An arginine on a helix of the target, a STAS domain-containing protein from a Chloroflexota bacterium, placed a positive charge at one end of a site otherwise rich in aromatic, methionine and asparagine side chains. A helical minibinder of 63 residues was varied against this surface.

Target sequence: MPRVLGASRNTAKPFGLADRMPVRDESQGDKMEITITQAASPKAVTVMHLHGNVDSTTFEQFQNAAADLIAQGARDMVIDLTQTPYMSSAGLRALNVIYNSLRDENATRSDINAGVVKGTYKSPHLKLAAPSKRVLETLKMSGFDMFLEIHPNVASAVASF

Starting binder sequence: EEEEEDREFEAAAALYRYYRRAKKKSEGGEEEREEAERPIIYYIQYLLNGDREFLLLLLRASQ

The predicted pose of the binder on its target:
């Protein structure tokens, strides 16, 4: 067979159809729904409503949705946890990524660190609302309450901007 | 890749919980409270900066 440079139809699957596995469509229970609302006070506040757990199977959906909103200009955000029964370490990592995306680059890190220790710093751009008792405990046990405001409801979080 | 970052995050959070408990139970003078505070600060700096150097400082403080 002569060698031919350029296009080739040699992407044939190595072992054919025997390597295909049937995929059972049982995506129930692990899917998270995210809805977005906008509020005013006096700036625009973007509220992300999370419906479902934030865990290893859903954290990317949460993180990517926030990244898209930030890329579209969202600066002040509330994460509504009313319908989020559970948040894992993966969810906390996603939340930390979102915090850092919204962090003011002009604030010095030493001032932020000192304020966190003294209890005088909280993020001015990212706030949490209505966590369940379980999620609130998770946030406190990982120290997220040291730098994020946690409000009992969305209205309180929005008003605090 | 991401599994290793999750394990690092969980390890850091566990150390934070240990030192937070130690700070809360410290009934000694201000120096004992400040000693327990240093690892907590390293953990927060790790979160806020994403700099693995602070994770290493936290691990050393746990020695």
């Amino acid at each position: 067979m002569p060698r031919v440079l350029g296009a080739s139809r040699n992407t044939a699957k190595p072992f054919g159809l025997a390597d295909r596995m049937p995929v059972r469509d049982e995506s129930q229970g692990d899917k998270m729904e995210i809805t977005i609302t906008q509020a005013a006070s006096p700036k625009a506040v973007t509220v992300m409503h999370l419906h479902g757990n934030v865990d290893s199977t859903t954290f990317e959906q949460f993180q990517n949705a926030a990244a898209d909103l930030i890329a579209q200009g969202a600066r002040d955000m509330v994460i509504d946890l009313t319908q989020t029964p559970y948040m894992s370490s993966a969810g906390l990592r996603a939340l930390n990524v979102i915090y850092n995306s919204l962090r003011d680059e002009n604030a010095t890190r030493s001032d932020i660190n000192a304020g966190v220790v003294k209890g005088t710093y909280k993020s001015p751009h990212l706030k949490l609302a209505a966590p369940s008792k379980r999620v609130l405990e998770t946030l406190k046990m990982s120290g997220f309450d040291m730098f994020l405001e946690i409000h009992p409801n969305v209205a309180s979080a929005v008003a605090s901007f | 890749e991401e599994e290793e970052e999750d394990r690092e995050f969980e390890a850091a959070a566990a150390l934070y919980r240990y030192y937070r408990r130690a700070k809360k139970k410290s009934e000694g003078g201000e120096e004992e409270r400040e000693e327990a505070e240093r690892p907590i600060i390293y953990y927060i700096q790790y979160l806020l900066n994403g700099d693995r150097e602070f994770l290493l400082l936290l691990l050393r403080a746990s020695q």

That arginine was Arg93, and every residue named here with a number above 63 belongs to the target. Each design was compared with the best so far, called the template. All structures, and all gains, losses and neutral effects, were estimated by computation rather than measured.

## Design 1: Arg20Lys

Arg20Lys, in the binder's first helix, was predicted to leave binding about the same. Arginine had hydrogen-bonded to the backbone of target Lys140, whereas the shorter lysine only grazed that residue. The bond apparently contributed little, and the template was kept.

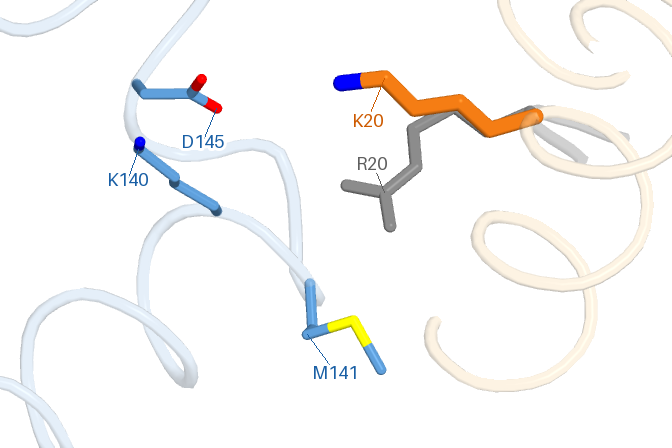
Arg20Lys beside target Lys140, Met141 and Asp145, with the old side chain gray, the new one orange and target residues blue. Here and below, any dashes link polar atoms that lie close in one sampled model; the text goes by what most predictions agree on, which may be fewer bonds.

## Design 2: Leu47Gln

With Leu47Gln in the second helix, the modelled interface deteriorated. Leucine had rested against target Asn96 and Phe147, while its backbone hydrogen-bonded to Asn96 and Asn100. The variant could not be placed reliably, perhaps because a polar amide is a poor partner for a phenylalanine ring.

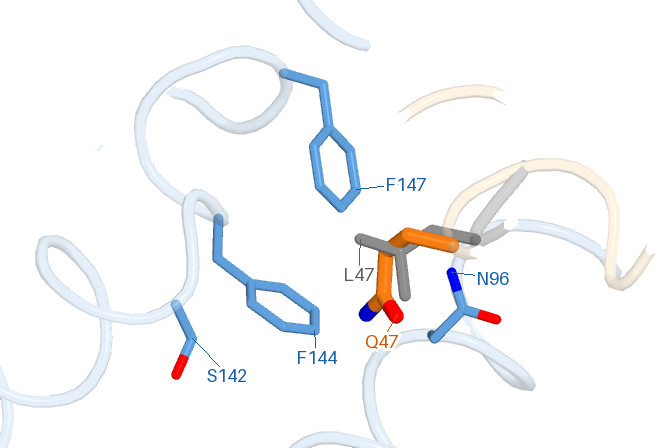
Leu47Gln with target Asn96, Phe144 and Phe147.

## Design 3: Tyr16Arg

Tyr16Arg was expected to reduce affinity sharply. In the first helix, the tyrosine had lain across target Met141, Ser142, Gly143 and Met146. Arginine gave no dependable binding arrangement, suggesting that this uncharged patch preferred a broad ring to a flexible, charged chain.

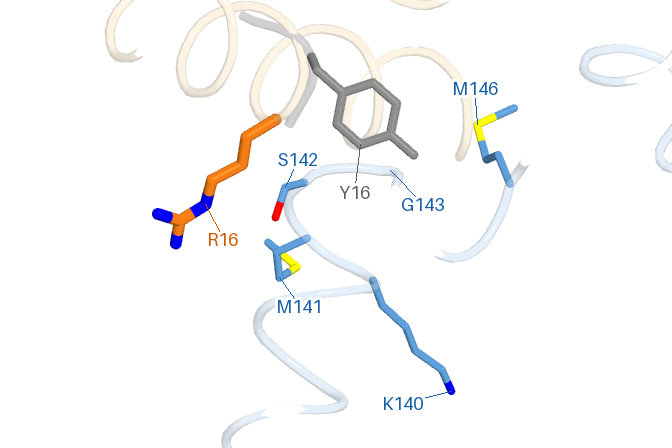
Tyr16Arg, laid onto the template's pose, near target Met141, Ser142, Gly143 and Met146.

## Design 4: Asp6Ala, Gln45Leu and Gly50Asn

Together, Asp6Ala, Gln45Leu and Gly50Asn were predicted to boost binding greatly. In the first helix, Ala6 replaced a salt bridge to target Arg93 with simple packing. In the second, Leu45 kept glutamine's contact with Asn113 and added Val116, while Asn50 brought a previously unengaged loop position against Asn100.

Binder Leu48 also gained Ile112 and Tyr121, and Ile44 reached Gly143, although Phe9 lost Ser89. Broader nonpolar packing may explain the gain, but no mutation was tested alone. All three entered the template.

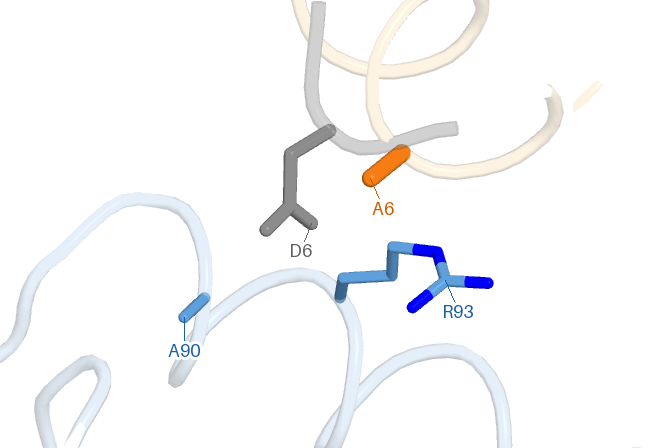
Asp6Ala with target Ala90 and Arg93.

## Design 5: Asn49His

Asn49His made the binder much less likely to bind, by the model. At the end of the second helix, Asn49 had hydrogen-bonded to target Arg109 and Asn113, and through its backbone to Arg103. No convincing complex emerged with histidine, whose larger ring may not have fitted that network in this template.

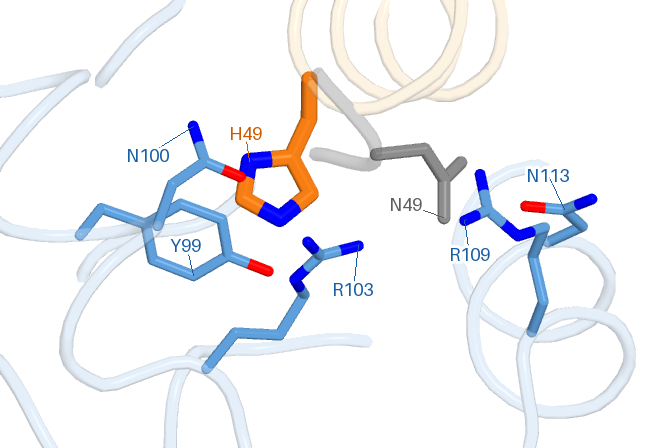
Asn49His, laid onto the template's pose, near target Arg103, Arg109 and Asn113.

## Design 6: Asn49Ala

The modelled interface deteriorated severely with Asn49Ala. A methyl group cannot reproduce asparagine's side-chain hydrogen bonds to target Arg109 and Asn113, and the variant's placement was uncertain. Since a smaller residue also fared badly, crowding alone seemed unlikely to explain this position's sensitivity.

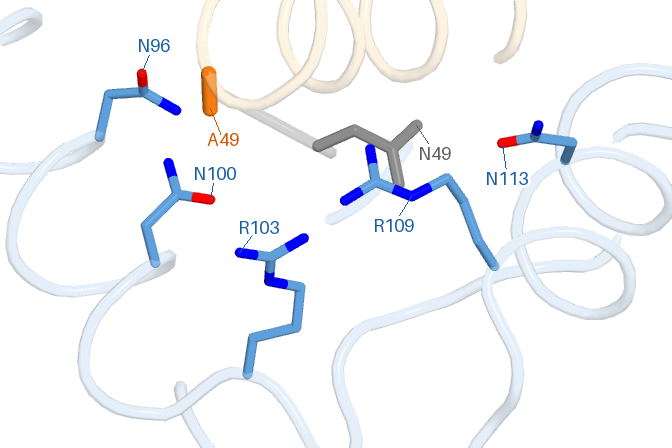
Asn49Ala, laid onto the template's pose, near target Arg103, Arg109 and Asn113.

## Design 7: Tyr43Phe

Tyr43Phe, in the second helix, was predicted to diminish binding greatly. Tyrosine had both touched target Ser142 and hydrogen-bonded to its backbone. Phenylalanine lacks only the hydroxyl, yet yielded no reliable complex, pointing to that hydrogen bond as an important anchor.

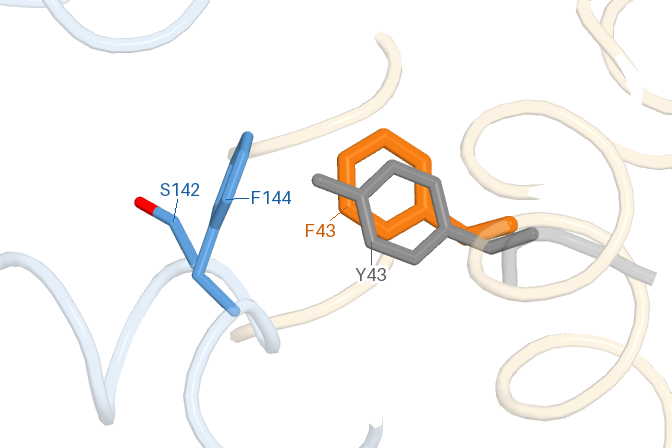
Tyr43Phe with target Ser142 and Phe144.

## Design 8: Ala13Leu

Ala13Leu was expected to enhance affinity. Alanine in the first helix had made no consistent contact, but leucine reached target Ser142, probably filling spare room at the interface. Binder Arg17 gained a hydrogen bond to the Met141 backbone, while Leu47 lost its backbone bond to Asn96. Leu13 was carried forward.

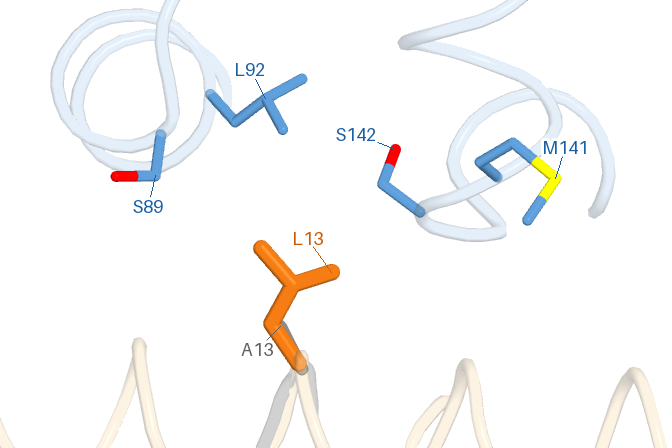
Ala13Leu with target Leu92, Met141 and Ser142.

## Design 9: Tyr16Phe and Asn49His

When Tyr16Phe and Asn49His were combined, the modelled interface improved. Phe16 retained tyrosine's contacts with target Met141, Ser142 and Gly143 and added Met146. His49 preserved asparagine's packing against Arg109 and hydrogen bond to Asn113, and also reached Ile112. Both were adopted, though their shares of the gain were unknown.

Histidine had fared badly in design 5, but the background now included Leu13 and Phe16. Moreover, Asn49 had already lost its bonds to Arg103 and Arg109 in the preceding template, so replacing it may have cost less.

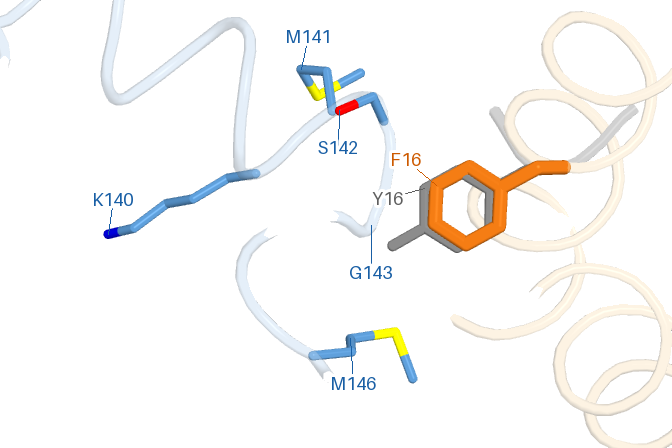
Tyr16Phe with target Met141, Ser142, Gly143 and Met146.

## Design 10: Ala6Lys, Leu45Phe and Asp51Ser

A large drop in affinity was expected from Ala6Lys, Leu45Phe and Asp51Ser. Lys6 still touched target Arg93 but brought like charges together. Phe45 kept Asn113 and lost Val116, while Ser51, in the loop, gave up aspartate's salt bridge to Arg109. Binder Arg17, Ile41 and Tyr43 also lost contacts. Any of these changes could have contributed, and the template stood.

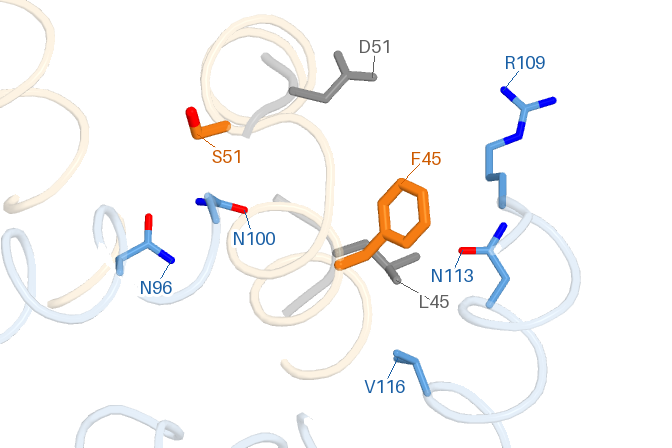
Leu45Phe and Asp51Ser with target Arg109, Asn113 and Val116.

## Design 11: Ala6Arg, Leu45Asn and His49Pro

By the model, Ala6Arg, Leu45Asn and His49Pro made binding far less likely. With no trustworthy complex, the causes could only be inferred. Arg6 might repel target Arg93, Asn45 offered Val116 less nonpolar surface, and proline could both distort the helix end and remove histidine's hydrogen bond to Asn113.

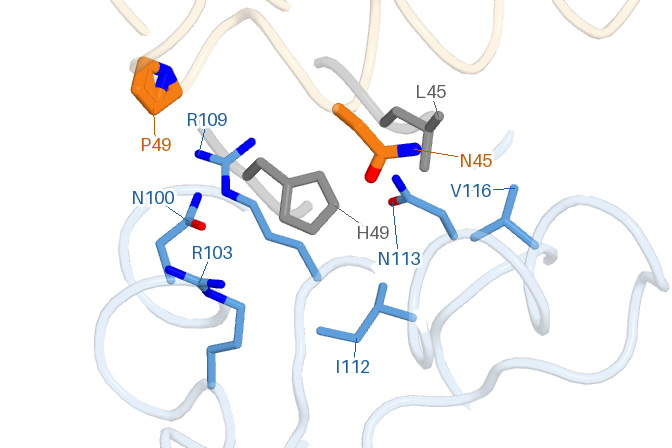
His49Pro and Leu45Asn, laid onto the template's pose, near target Arg109, Ile112, Asn113 and Val116.

## Design 12: Glu10Phe

Glu10Phe was predicted to diminish binding steeply. From the first helix, glutamate had accepted a hydrogen bond from target Ser89. A bulky nonpolar ring cannot take that role, which may be why the variant found no well-defined position on the target.

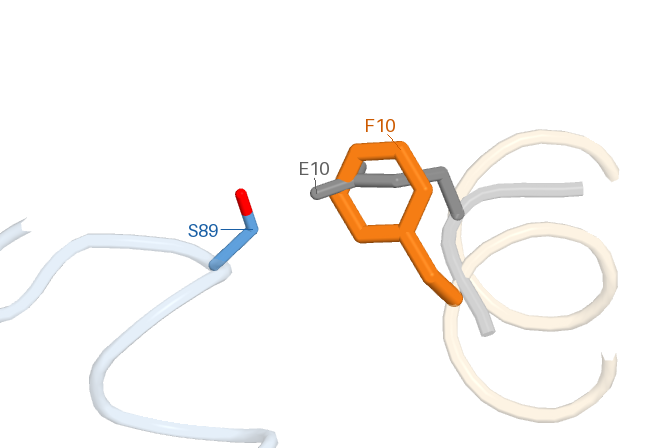
Glu10Phe with target Ser89.

## Design 13: Gly29Ser and Glu37Arg

Expected affinity was essentially unchanged by Gly29Ser in a loop and Glu37Arg in the second helix. Neither position engaged the target steadily before or after, which probably explains why even a charge reversal was tolerated. Binder Ile44 gained contact with Phe147, but the mutations were not retained.

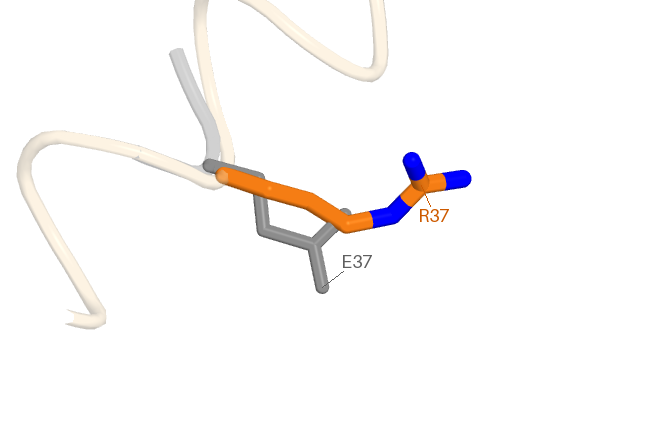
Glu37Arg, with no target residue close enough to be drawn.

## Design 14: Glu5Tyr, Leu48Lys and Phe54Tyr

The modelled interface deteriorated markedly under Glu5Tyr, Leu48Lys and Phe54Tyr. Tyr5 exchanged a salt bridge to target Arg93 for packing against Arg93 and Val97 and a hydrogen bond to Asn96. Tyr54, in the third helix, bonded to Asn113, which phenylalanine had only brushed.

Leu48 had nestled among Tyr99, Ile112, Tyr121 and Phe147. Lysine lost the packing with Tyr99 and Ile112, though it reached Val116 and bonded to Tyr99 through its backbone. A charge in this nonpolar pocket, or the lost salt bridge, may have outweighed the new bonds.

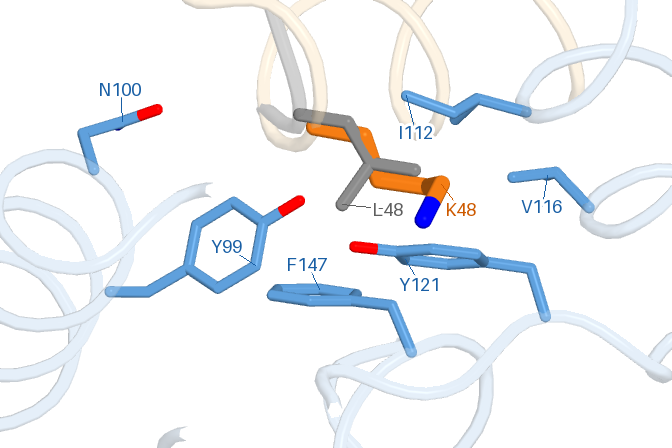
Leu48Lys with target Tyr99, Ile112, Val116, Tyr121 and Phe147.

## Design 15: Glu2Asp and Ile41Gln

Glu2Asp with Ile41Gln left the binder about as likely to bind, by the model. Near the start of the first helix, Asp2 preserved the salt bridge to target Arg93. In the second, Gln41 kept isoleucine's contact with Val117 and added Val116. Both positions seemed to allow some latitude, and the template was unchanged.

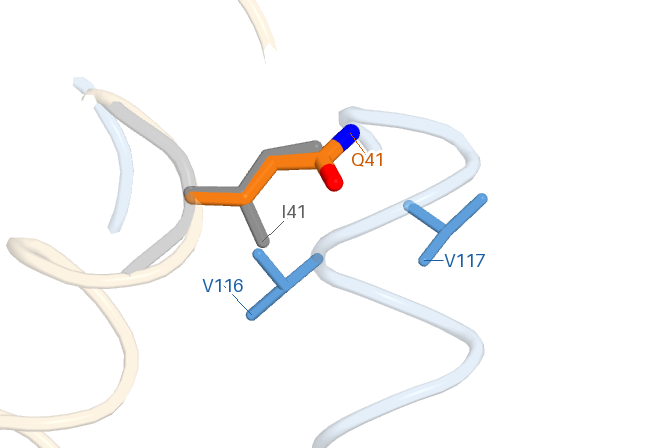
Ile41Gln with target Val116 and Val117.

## Design 16: Glu10Ile and Ile41Leu

Glu10Ile and Ile41Leu were expected to reduce affinity substantially, and the resulting complex was uncertain. Position 10 again lost its ability to hydrogen-bond with target Ser89, whereas Leu41 remained a nonpolar partner for Val117. Designs 12 and 15 made Glu10Ile the likelier cause, although it was not isolated.

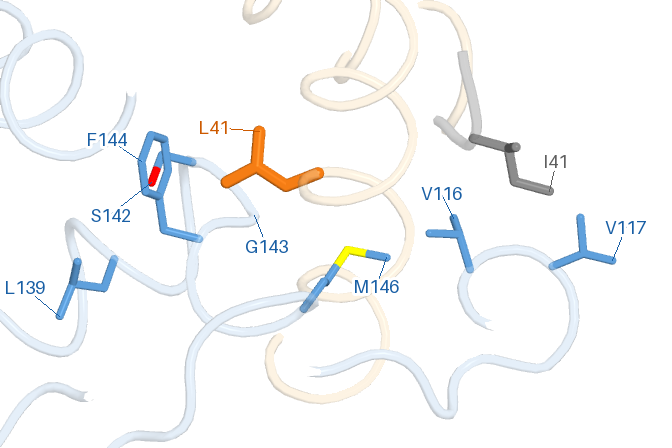
Ile41Leu, laid onto the template's pose, near target Val116, Val117 and Met146.

## Design 17: Glu2Asp, Glu5Asn and His49Gln

The combination of Glu2Asp, Glu5Asn and His49Gln was predicted to diminish binding greatly. It gave no reliable structure. Because Asp2 had been tolerated earlier, suspicion fell on Asn5, which cannot form a salt bridge with target Arg93, and Gln49, which might not reproduce histidine's fit against Arg109, Ile112 and Asn113.

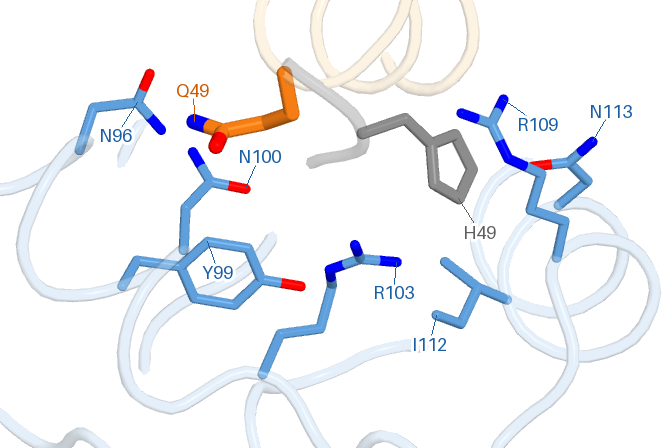
His49Gln, laid onto the template's pose, near target Arg109, Ile112 and Asn113.

## Design 18: Tyr43Glu, Leu45Tyr and Phe54Ile

With Tyr43Glu, Leu45Tyr and Phe54Ile, the model judged binding much less likely. It could not place the variant with confidence. Glu43 removed the ring and hydroxyl that had engaged target Ser142, a plausible cause given design 7. Tyr45 may also have been too bulky beside Asn113 and Val116, while Phe54 had little target contact to lose.

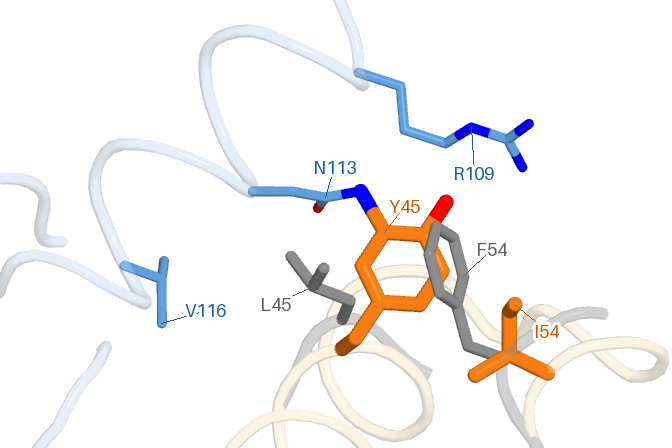
Leu45Tyr and Phe54Ile with target Arg109, Asn113 and Val116.

## What the target favored

Design 9 was the best overall, carrying Asp6Ala, Ala13Leu, Tyr16Phe, Gln45Leu, Asn49His and Gly50Asn. Its interface was modelled with confidence, and it was predicted to bind far better than the starting binder.

Final binder sequence: EEEEEAREFEAALALFRYYRRAKKKSEGGEEEREEAERPIIYYILYLLHNDREFLLLLLRASQ

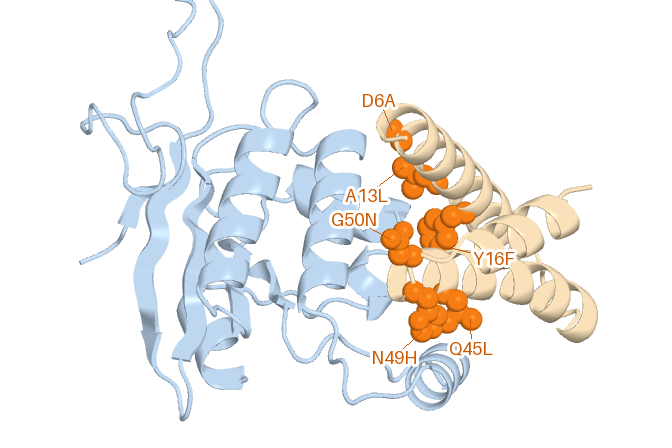
The final complex, with the target pale blue, the binder pale orange and side chains that differ from the start as orange spheres.

The predictions favored a nonpolar center: an aromatic ring at binder position 16 over target Met141 and Met146, leucine at 13 against Ser142, and leucine at 47 against Phe147. The best design also set Phe9 against Leu92 and Phe144, Ile44 and Leu45 against Val116, and Leu48 in the pocket lined by Tyr99, Ile112, Tyr121 and Phe147.

Around that center, they favored specific polar partners: Tyr43 for the Ser142 backbone, Glu10 for Ser89 and, depending on the background, asparagine or histidine at 49 for Asn113. Acidic residues at 2, 5 and 51 complemented Arg93 and Arg109, while positions 20, 29, 37 and 41 tolerated some change.

The clearest things to avoid were arginine at 16, glutamine at 47, and nonpolar replacements at 10, 43 or 49. Positive charge at 6 or 48, loss of the acid at 5 or 51, and aromatic or short polar residues at 45 were also disfavored, though only in combination with other mutations.